Designing a nanobody against a tautomerase

The target is a tautomerase, or possibly one domain of it, and the binder is a nanobody, a single antibody domain with three variable loops, CDR1 to CDR3.

Target sequence: MSKVSFRCTMQEGQIDEATRERLADGLRQVTKGVLGESPDDIPVSFSDIPSGFGFRGGEPSTTSLVNGSIVGGVTQDVREELMRGICDMWMEISGCTVDELVVSARDA

Starting nanobody: QVQLVESGGGLVQAGGSLRLSCAASGFTRPILFAYWYRQAPGKEREWVAAISGYSGRTEYADSVKGRFTISRDNAKNTVYLQMNSLKPEDTAVYYCYVYSSGFYWGQGTQVTVSA

Backbone model:
């Protein structure tokens, strides 16, 4: 079982396949930069919310959700470093704004 | 224009040491993560070491732990890899890889460790 995995939920049509490949690599590289080499691959999955099926704050959403899972957990300062690195990477690669991204990294 | 230039490679006998440098120029944003990778002939490029620009935390592949040290000098915008107790299996082209406003590869420097 991988120590770290990511489930990314995005709005339909927001991020194309080529960009998803770059985001997946970015998630893996940031994770290696913060946590080092894992004996397992870092699974990354992408799913879309269909048009009209997602709101943020009562309006149609343009927000991506990046949900990380860390088996055995990490200290809070390491968790925050991981989440900050992911935020910076995701916004740069996807072009989304600070208001269009939520990143979490929970214990599993 | 972003540029990464590795140097310090060469031929060394087993048990010896080398220090690789990666000089970064043209970056408008701080280097947030820096990595060393290596690629031996006929093999996939493999990760060797990482250093975080956020905390200075370092991480290493198991095969090099205790022998290699990654470091950085922010004033010189340069990343280093100190390689001690070198083994023939460390023979590879070593690549600098950094994240700043994107991910960038250097051109590589050859390290050859003779028995």
């Amino acid at each position: 079982m991988s120590k770290v995995s990511f489930r990314c939920t995005m709005q339909e049509g927001q991020i194309d396949e080529a960009t998803r490949e770059r985001l997946a690599d970015g998630l893996r590289q940031v994770t290696k930069g913060v946590l080092g080499e894992s004996p397992d691959d870092i699974p990354v999955s992408f799913s879309d919310i269909p048009s009209g099926f997602g709101f943020r704050g009562g309006e149609p959403s343009t927000t991506s959700l990046v949900n990380g899972s860390i088996v055995g957990g990490v200290t809070q300062d390491v968790r925050e470093e991981l989440m900050r690195g992911i935020c910076d990477m995701w916004m740069e690669i996807s072009g989304c704004t600070v208001d269009e991204l939520v990143v979490s990294a929970r214990d599993a | 224009q972003v540029q990464l230039v590795e140097s310090g490679g060469g031929l060394v006998q087993a048990g010896g040491s080398l220090r690789l440098s990666c000089a970064a120029s043209g970056f408008t944003r701080p280097i947030l993560f820096a990595y060393w990778y290596r690629q031996a002939p006929g093999k996939e490029r493999e990760w060797v070491a990482a250093i975080s620009g956020y905390s200075g935390r370092t991480e290493y592949a198991d095969s090099v732990k205790g022998r290699f040290t990654i470091s950085r000098d922010n004033a010189k915008n340069t990343v280093y890899l100190q390689m001690n107790s070198l083994k023939p299996e460390d023979t590879a082209v070593y690549y600098c890889y950094v994240y700043s406003s994107g991910f960038y590869w250097g051109q590589g420097t050859q390290v050859t460790v003779s028995a």

Residues are numbered sequentially along each chain, not by an antibody scheme. The site is mostly helical and has two stretches. The first runs from the target's Asp25 to the loop residue Gly36 and includes Gln29, Val30, Gly33 and Val34. The second runs from Asp77 to Ile93, where Glu81, Arg84, Asp88 and Glu92 lie among Val78, Gly85 and Met89.

Every structure and every change in binding described here comes from computation, not measurement. Each design makes one change to the nanobody and is compared with the working design, the best so far, which to begin with is the starting sequence.

The first design, Y54K in CDR2, gives a large predicted loss. The binder's Tyr54 lies against the target's Glu81, Arg84 and Gly85 and hydrogen bonds to Asp88. With lysine there, the complex cannot be modelled reliably. A flexible, positive chain probably makes a poor substitute for a flat ring over a glycine and beside an arginine.

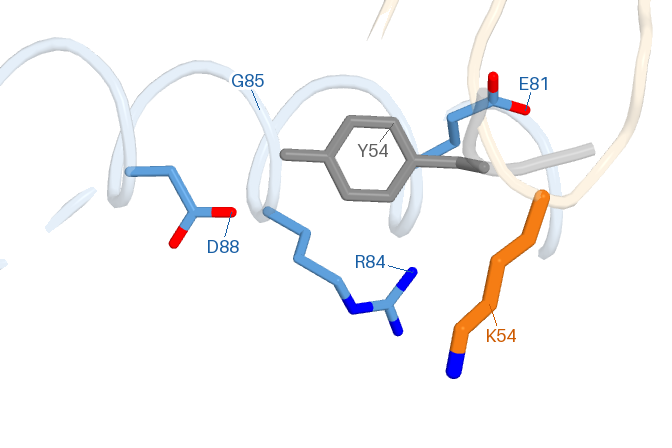
Y54K laid onto the earlier design's pose, with the old side chain gray, the new one orange and the target's Glu81, Arg84, Gly85 and Asp88 blue. The close-ups each come from a single predicted structure, whose polar contacts are dashed; the text goes by what most predictions agree on, which may be fewer bonds.

F103V, in CDR3, also brings a large predicted loss. The binder's Phe103 rests on the target's Gly26 and Gln29, whereas the valine design finds no dependable placement. Glycine leaves a helix backbone exposed for a ring to cover, and valine may be too short to reach it.

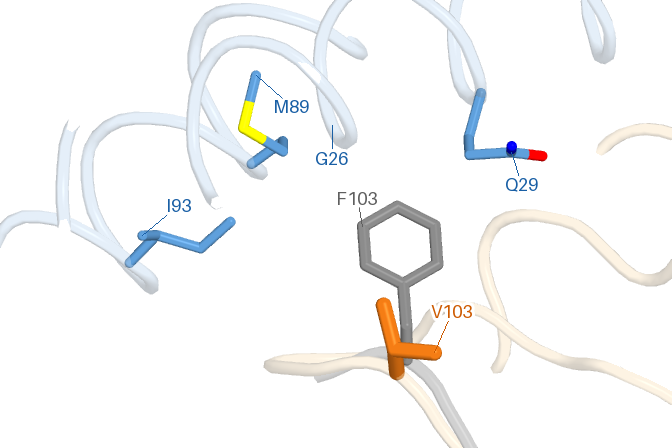
F103V laid onto the earlier design's pose, near the target's Gly26, Gln29, Met89 and Ile93.

With R57L in CDR2, the predicted loss is again large. The binder's Arg57 only grazes the target's Val34 and Val78, yet replacing it leaves the binding arrangement uncertain. Such faint contacts do not explain the result, though losing a positive charge near an acidic surface may matter.

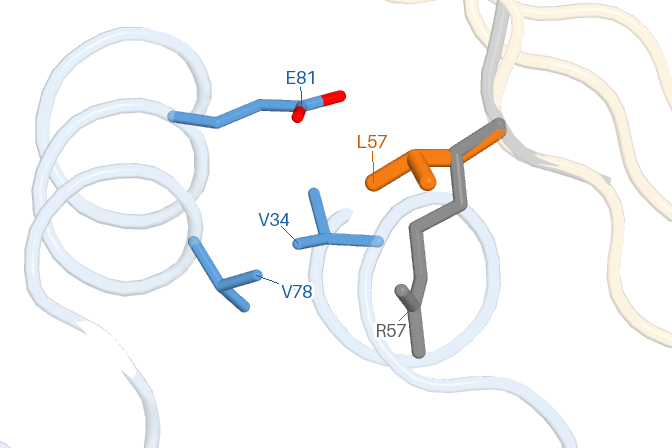
R57L laid onto the earlier design's pose, with the target's Val34, Val78 and Glu81.

Changing CDR1 by F33M produces a large predicted loss. The binder's Phe33 spans both stretches of the site, touching the target's Val30, Gly33, Val34 and Gly85. The methionine design yields no trustworthy complex. Both side chains are hydrophobic, so the ring's breadth and rigidity seem to count.

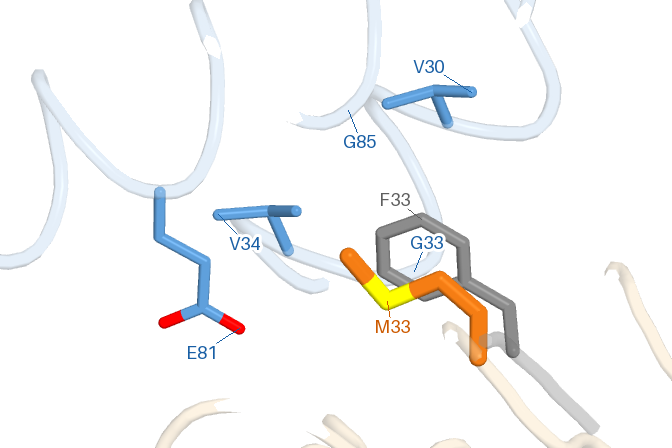
F33M beside the target's Val30, Gly33, Val34 and Gly85.

L32K, also in CDR1, gives a predicted gain. The binder's Leu32 hardly meets the target's Asp88, while lysine lies along that residue and forms a salt bridge with Glu92. A long side chain with a positive tip plausibly suits this acidic patch better than a hydrophobic one. L32K is carried into the working design.

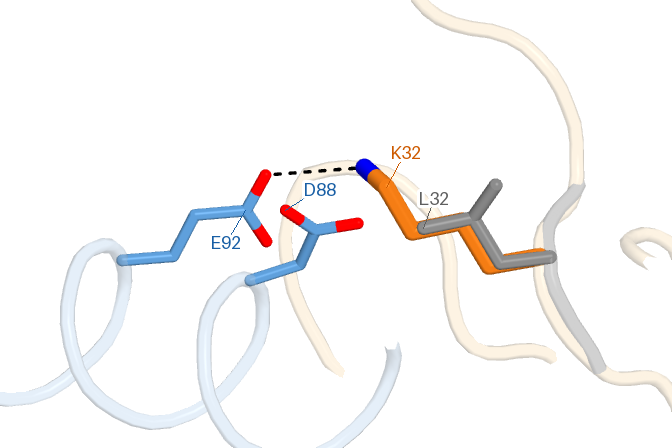
L32K with the target's Asp88 and Glu92.

Y54R, in CDR2, leads to a predicted loss. Where the binder's tyrosine covers the target's Glu81, Arg84 and Gly85 and hydrogen bonds to Asp88, arginine forms a salt bridge with Asp88 but brings its charge close to Arg84. The new ion pair apparently cannot pay for the lost packing and the repulsion, a difficulty lysine may share.

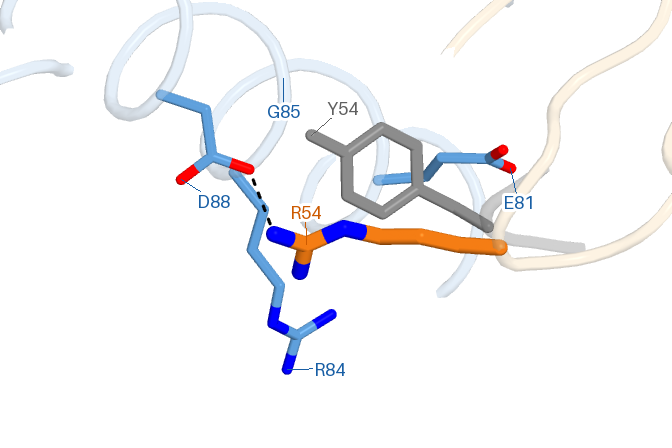
Y54R among the target's Glu81, Arg84, Gly85 and Asp88.

A predicted loss follows from F33I in CDR1. In the working design the binder's Phe33 touches the target's Val30, Gly33 and Val34, and isoleucine keeps only Val30 and Gly33. Elsewhere, the binder's Arg57 settles against Val78, and its Tyr99 gains contact with Val30 but loses a hydrogen bond to the Asp88 backbone. As with methionine, an aliphatic chain seems to fit less well than the ring.

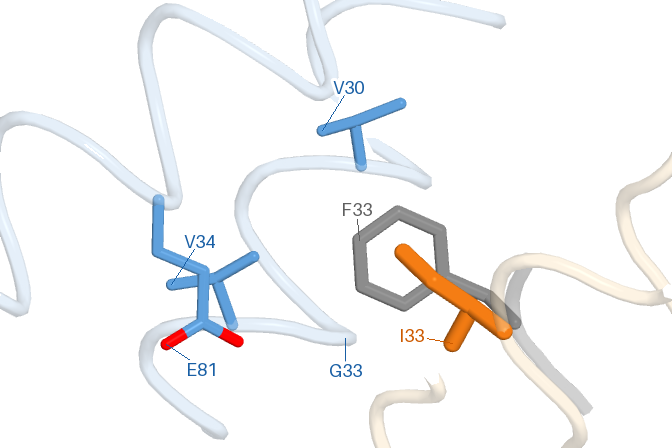
F33I against the target's Val30, Gly33 and Val34.

For S52Y in CDR2, the result is a large predicted loss. The binder's Ser52 hydrogen bonds to the target's Glu81, and with tyrosine the nanobody has no convincing position on the target. Tyrosine also has a hydroxyl, but holds it much farther out, on a ring for which there may be no room.

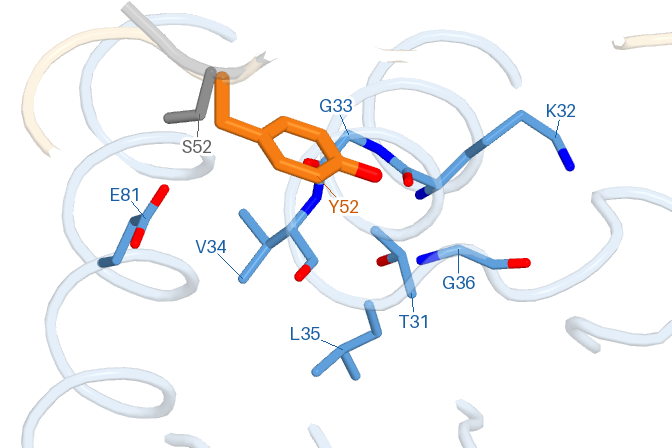
S52Y laid onto the earlier design's pose, with the target's Thr31 to Gly36 and Glu81.

Y99G, in CDR3, causes a large predicted loss. The binder's Tyr99 leans on the target's Met89 and hydrogen bonds to the backbone of Asp88 and Met89. The glycine design gives no reliable model. Glycine removes packing and hydrogen bonds together and may loosen the loop, so this design cannot say which matters most.

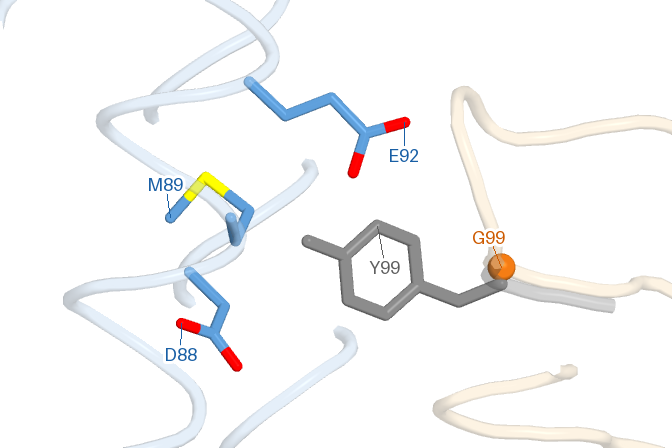
Y99G near the target's Asp88, Met89 and Glu92.

Y54A in CDR2 comes out as a predicted loss. Alanine keeps none of the tyrosine's steady contacts with the target's Glu81, Arg84, Gly85 and Asp88. The binder's Lys32 also loses its packing against Asp88, its Tyr99 a hydrogen bond to that residue's backbone, and its Phe103 a contact with Met89. Since alanine adds no charge, repulsion cannot be the whole story at this position, and the tyrosine itself appears valuable.

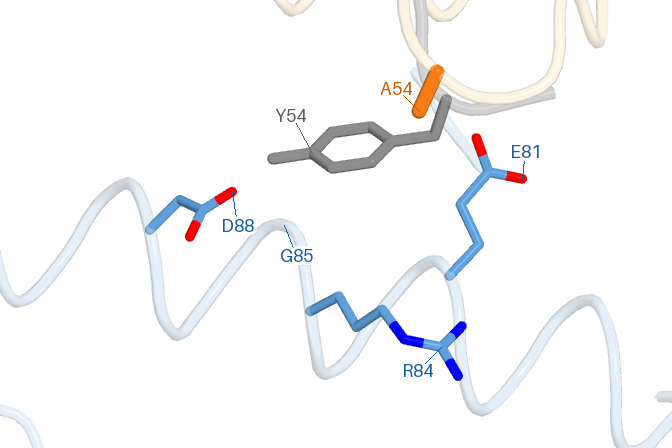
Y54A with the target's Glu81, Arg84, Gly85 and Asp88.

K32G in CDR1 results in a large predicted loss. It removes the binder side chain that lies against the target's Asp88 and pairs with Glu92, and no credible complex emerges. This fits the idea that lysine suits the acidic patch, although glycine could also make the loop too flexible.

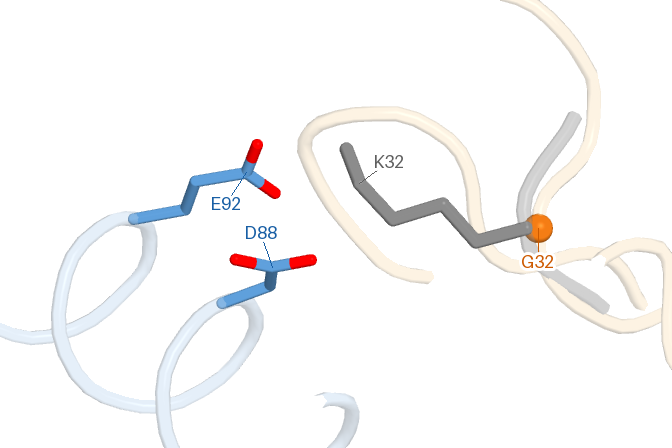
K32G beside the target's Asp88 and Glu92.

Y99F, in CDR3, yields a predicted gain. Without its hydroxyl, the binder's ring gives up the backbone hydrogen bonds to the target's Asp88 and Met89 and instead fits against Asp88, Met89 and Glu92. The binder's Arg29 gains contact with Glu92, while its Trp47 leaves Gly36 and its Phe103 leaves Met89. Taken with the glycine result, this suggests that the ring matters and the hydrogen bonds are dispensable. Y99F joins L32K in the working design.

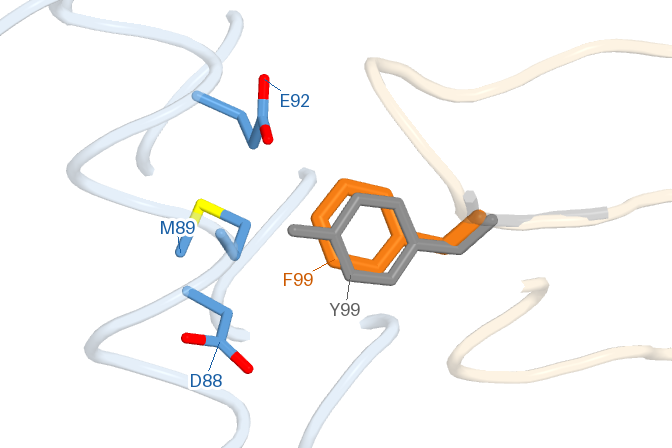
Y99F against the target's Asp88, Met89 and Glu92.

F103Y, in the same loop, gives a predicted loss. The binder's Phe103 now touches the target's Gly26, Gln29 and Ile93. Tyrosine keeps Ile93 and picks up Met89, but leaves Gly26 and Gln29. The added hydroxyl seems to shift the ring, so with valine in mind, both size and exact fit appear important here.

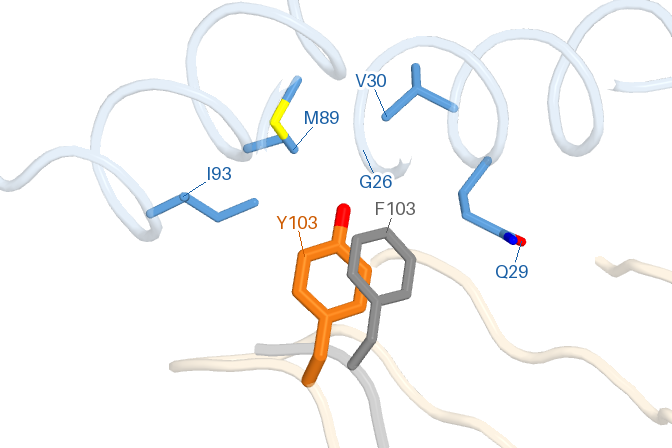
F103Y among the target's Gly26, Gln29, Met89 and Ile93.

R29Y in CDR1 leaves predicted binding essentially unchanged. The binder's Arg29 lies against the target's Glu92 and forms a salt bridge with it. Tyrosine makes no lasting contact, though the binder's Phe103 regains Met89. The salt bridge may be worth little, as is common for pairs exposed to water, or the regained packing may offset its loss. The working design keeps arginine.

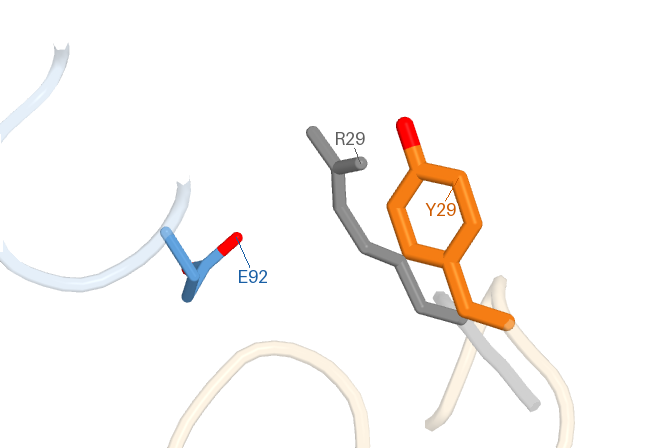
R29Y near the target's Glu92.

R57I, in CDR2, brings a large predicted loss. In the working design the binder's Arg57 forms a salt bridge with the target's Glu81. Isoleucine only brushes Val34 and Glu81, and the binder's Arg29 loses its packing against Glu92. Leucine fares similarly, which suggests a need for length and positive charge, although that design is made when this salt bridge is not seen.

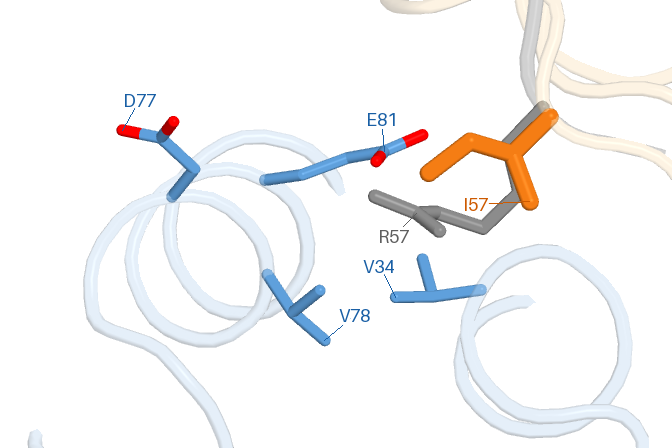
R57I with the target's Val34, Asp77, Val78 and Glu81.

With Y35M in CDR1, there is a large predicted loss. The binder's Tyr35 rests against the target's Gln29 and hydrogen bonds to its backbone. Methionine touches the target's Gln29 and Lys32 but lacks that bond. The binder's Trp47 and Phe103 gain contacts with Gly36 and Met89 respectively, while its Arg29 and Phe99 lose their packing against Glu92. The tyrosine's ring and hydroxyl may help set the position of the whole nanobody.

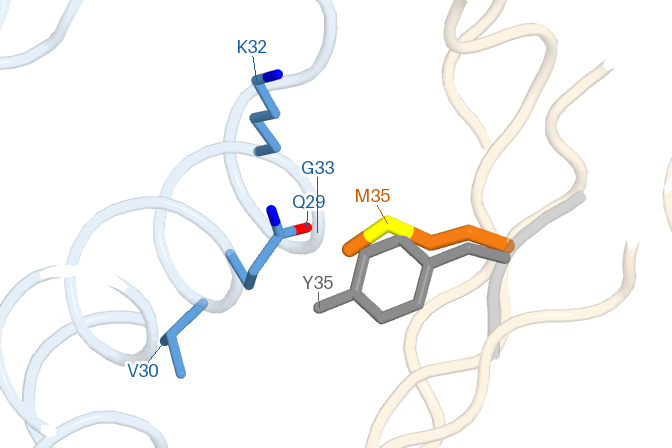
Y35M beside the target's Gln29, Val30, Lys32 and Gly33.

Y35R likewise produces a large predicted loss. The binder's tyrosine, with its packing and hydrogen bond at the target's Gln29, is gone, and the complex can no longer be placed with confidence. Arginine can donate hydrogen bonds, but it is flexible and would bring positive charge near the target's Lys32. Together with methionine, it points to a need for a rigid ring with a well-placed donor.

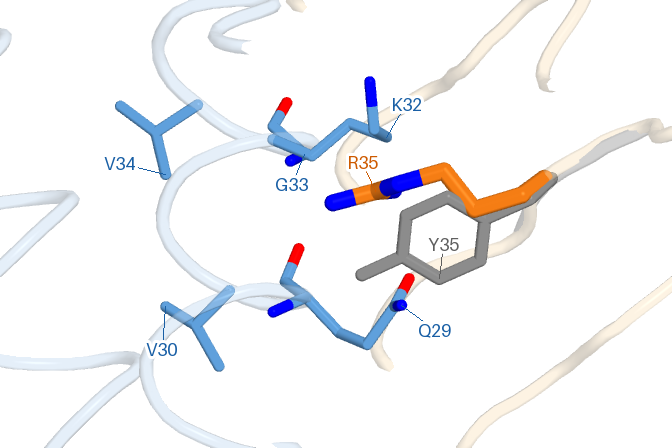
Y35R laid onto the earlier design's pose, with the target's Gln29, Val30, Lys32, Gly33 and Val34.

The best design overall carries L32K and Y99F. It shows a large predicted gain over the start, and its interface is modelled with moderate confidence.

Final nanobody: QVQLVESGGGLVQAGGSLRLSCAASGFTRPIKFAYWYRQAPGKEREWVAAISGYSGRTEYADSVKGRFTISRDNAKNTVYLQMNSLKPEDTAVYYCYVFSSGFYWGQGTQVTVSA

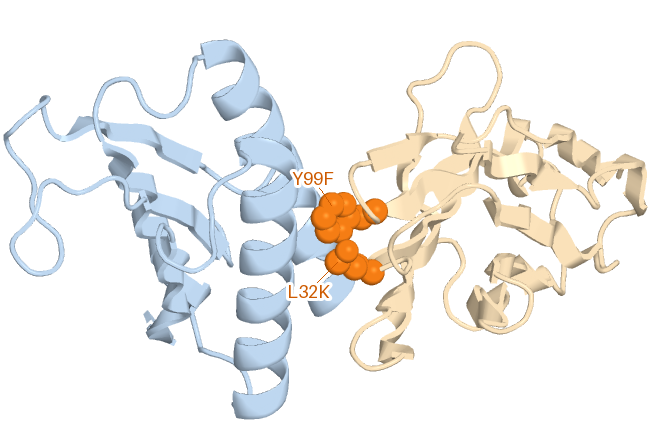
The final complex, with the target pale blue, the binder pale orange and the side chains that differ from the start as orange spheres.

The predictions favor a binder that lays aromatic rings across these helices. They prefer phenylalanine at binder position 33, over the target's Val30, Gly33 and Val34; at 99, against Asp88, Met89 and Glu92; and at 103, against Gly26, Gln29 and Ile93. They prefer tyrosine at 35 and 54, where it both packs and hydrogen bonds, to the target's Gln29 backbone and Asp88 respectively.

Around the rings, the predictions favor a small polar serine at binder position 52 and arginine at 57, both facing the target's Glu81. Lysine is preferred at 32, where it still lies against the target's Asp88 in the final model, although the salt bridge to Glu92 there comes from the binder's Arg29, a position that also tolerates tyrosine. They disfavor replacing the rings with small or flexible side chains, a hydroxyl on the rings at 99 and 103, bulk at 52, aliphatic residues at 57, glycine at 32, and positive charge at 35 or 54, near the target's own Lys32 and Arg84.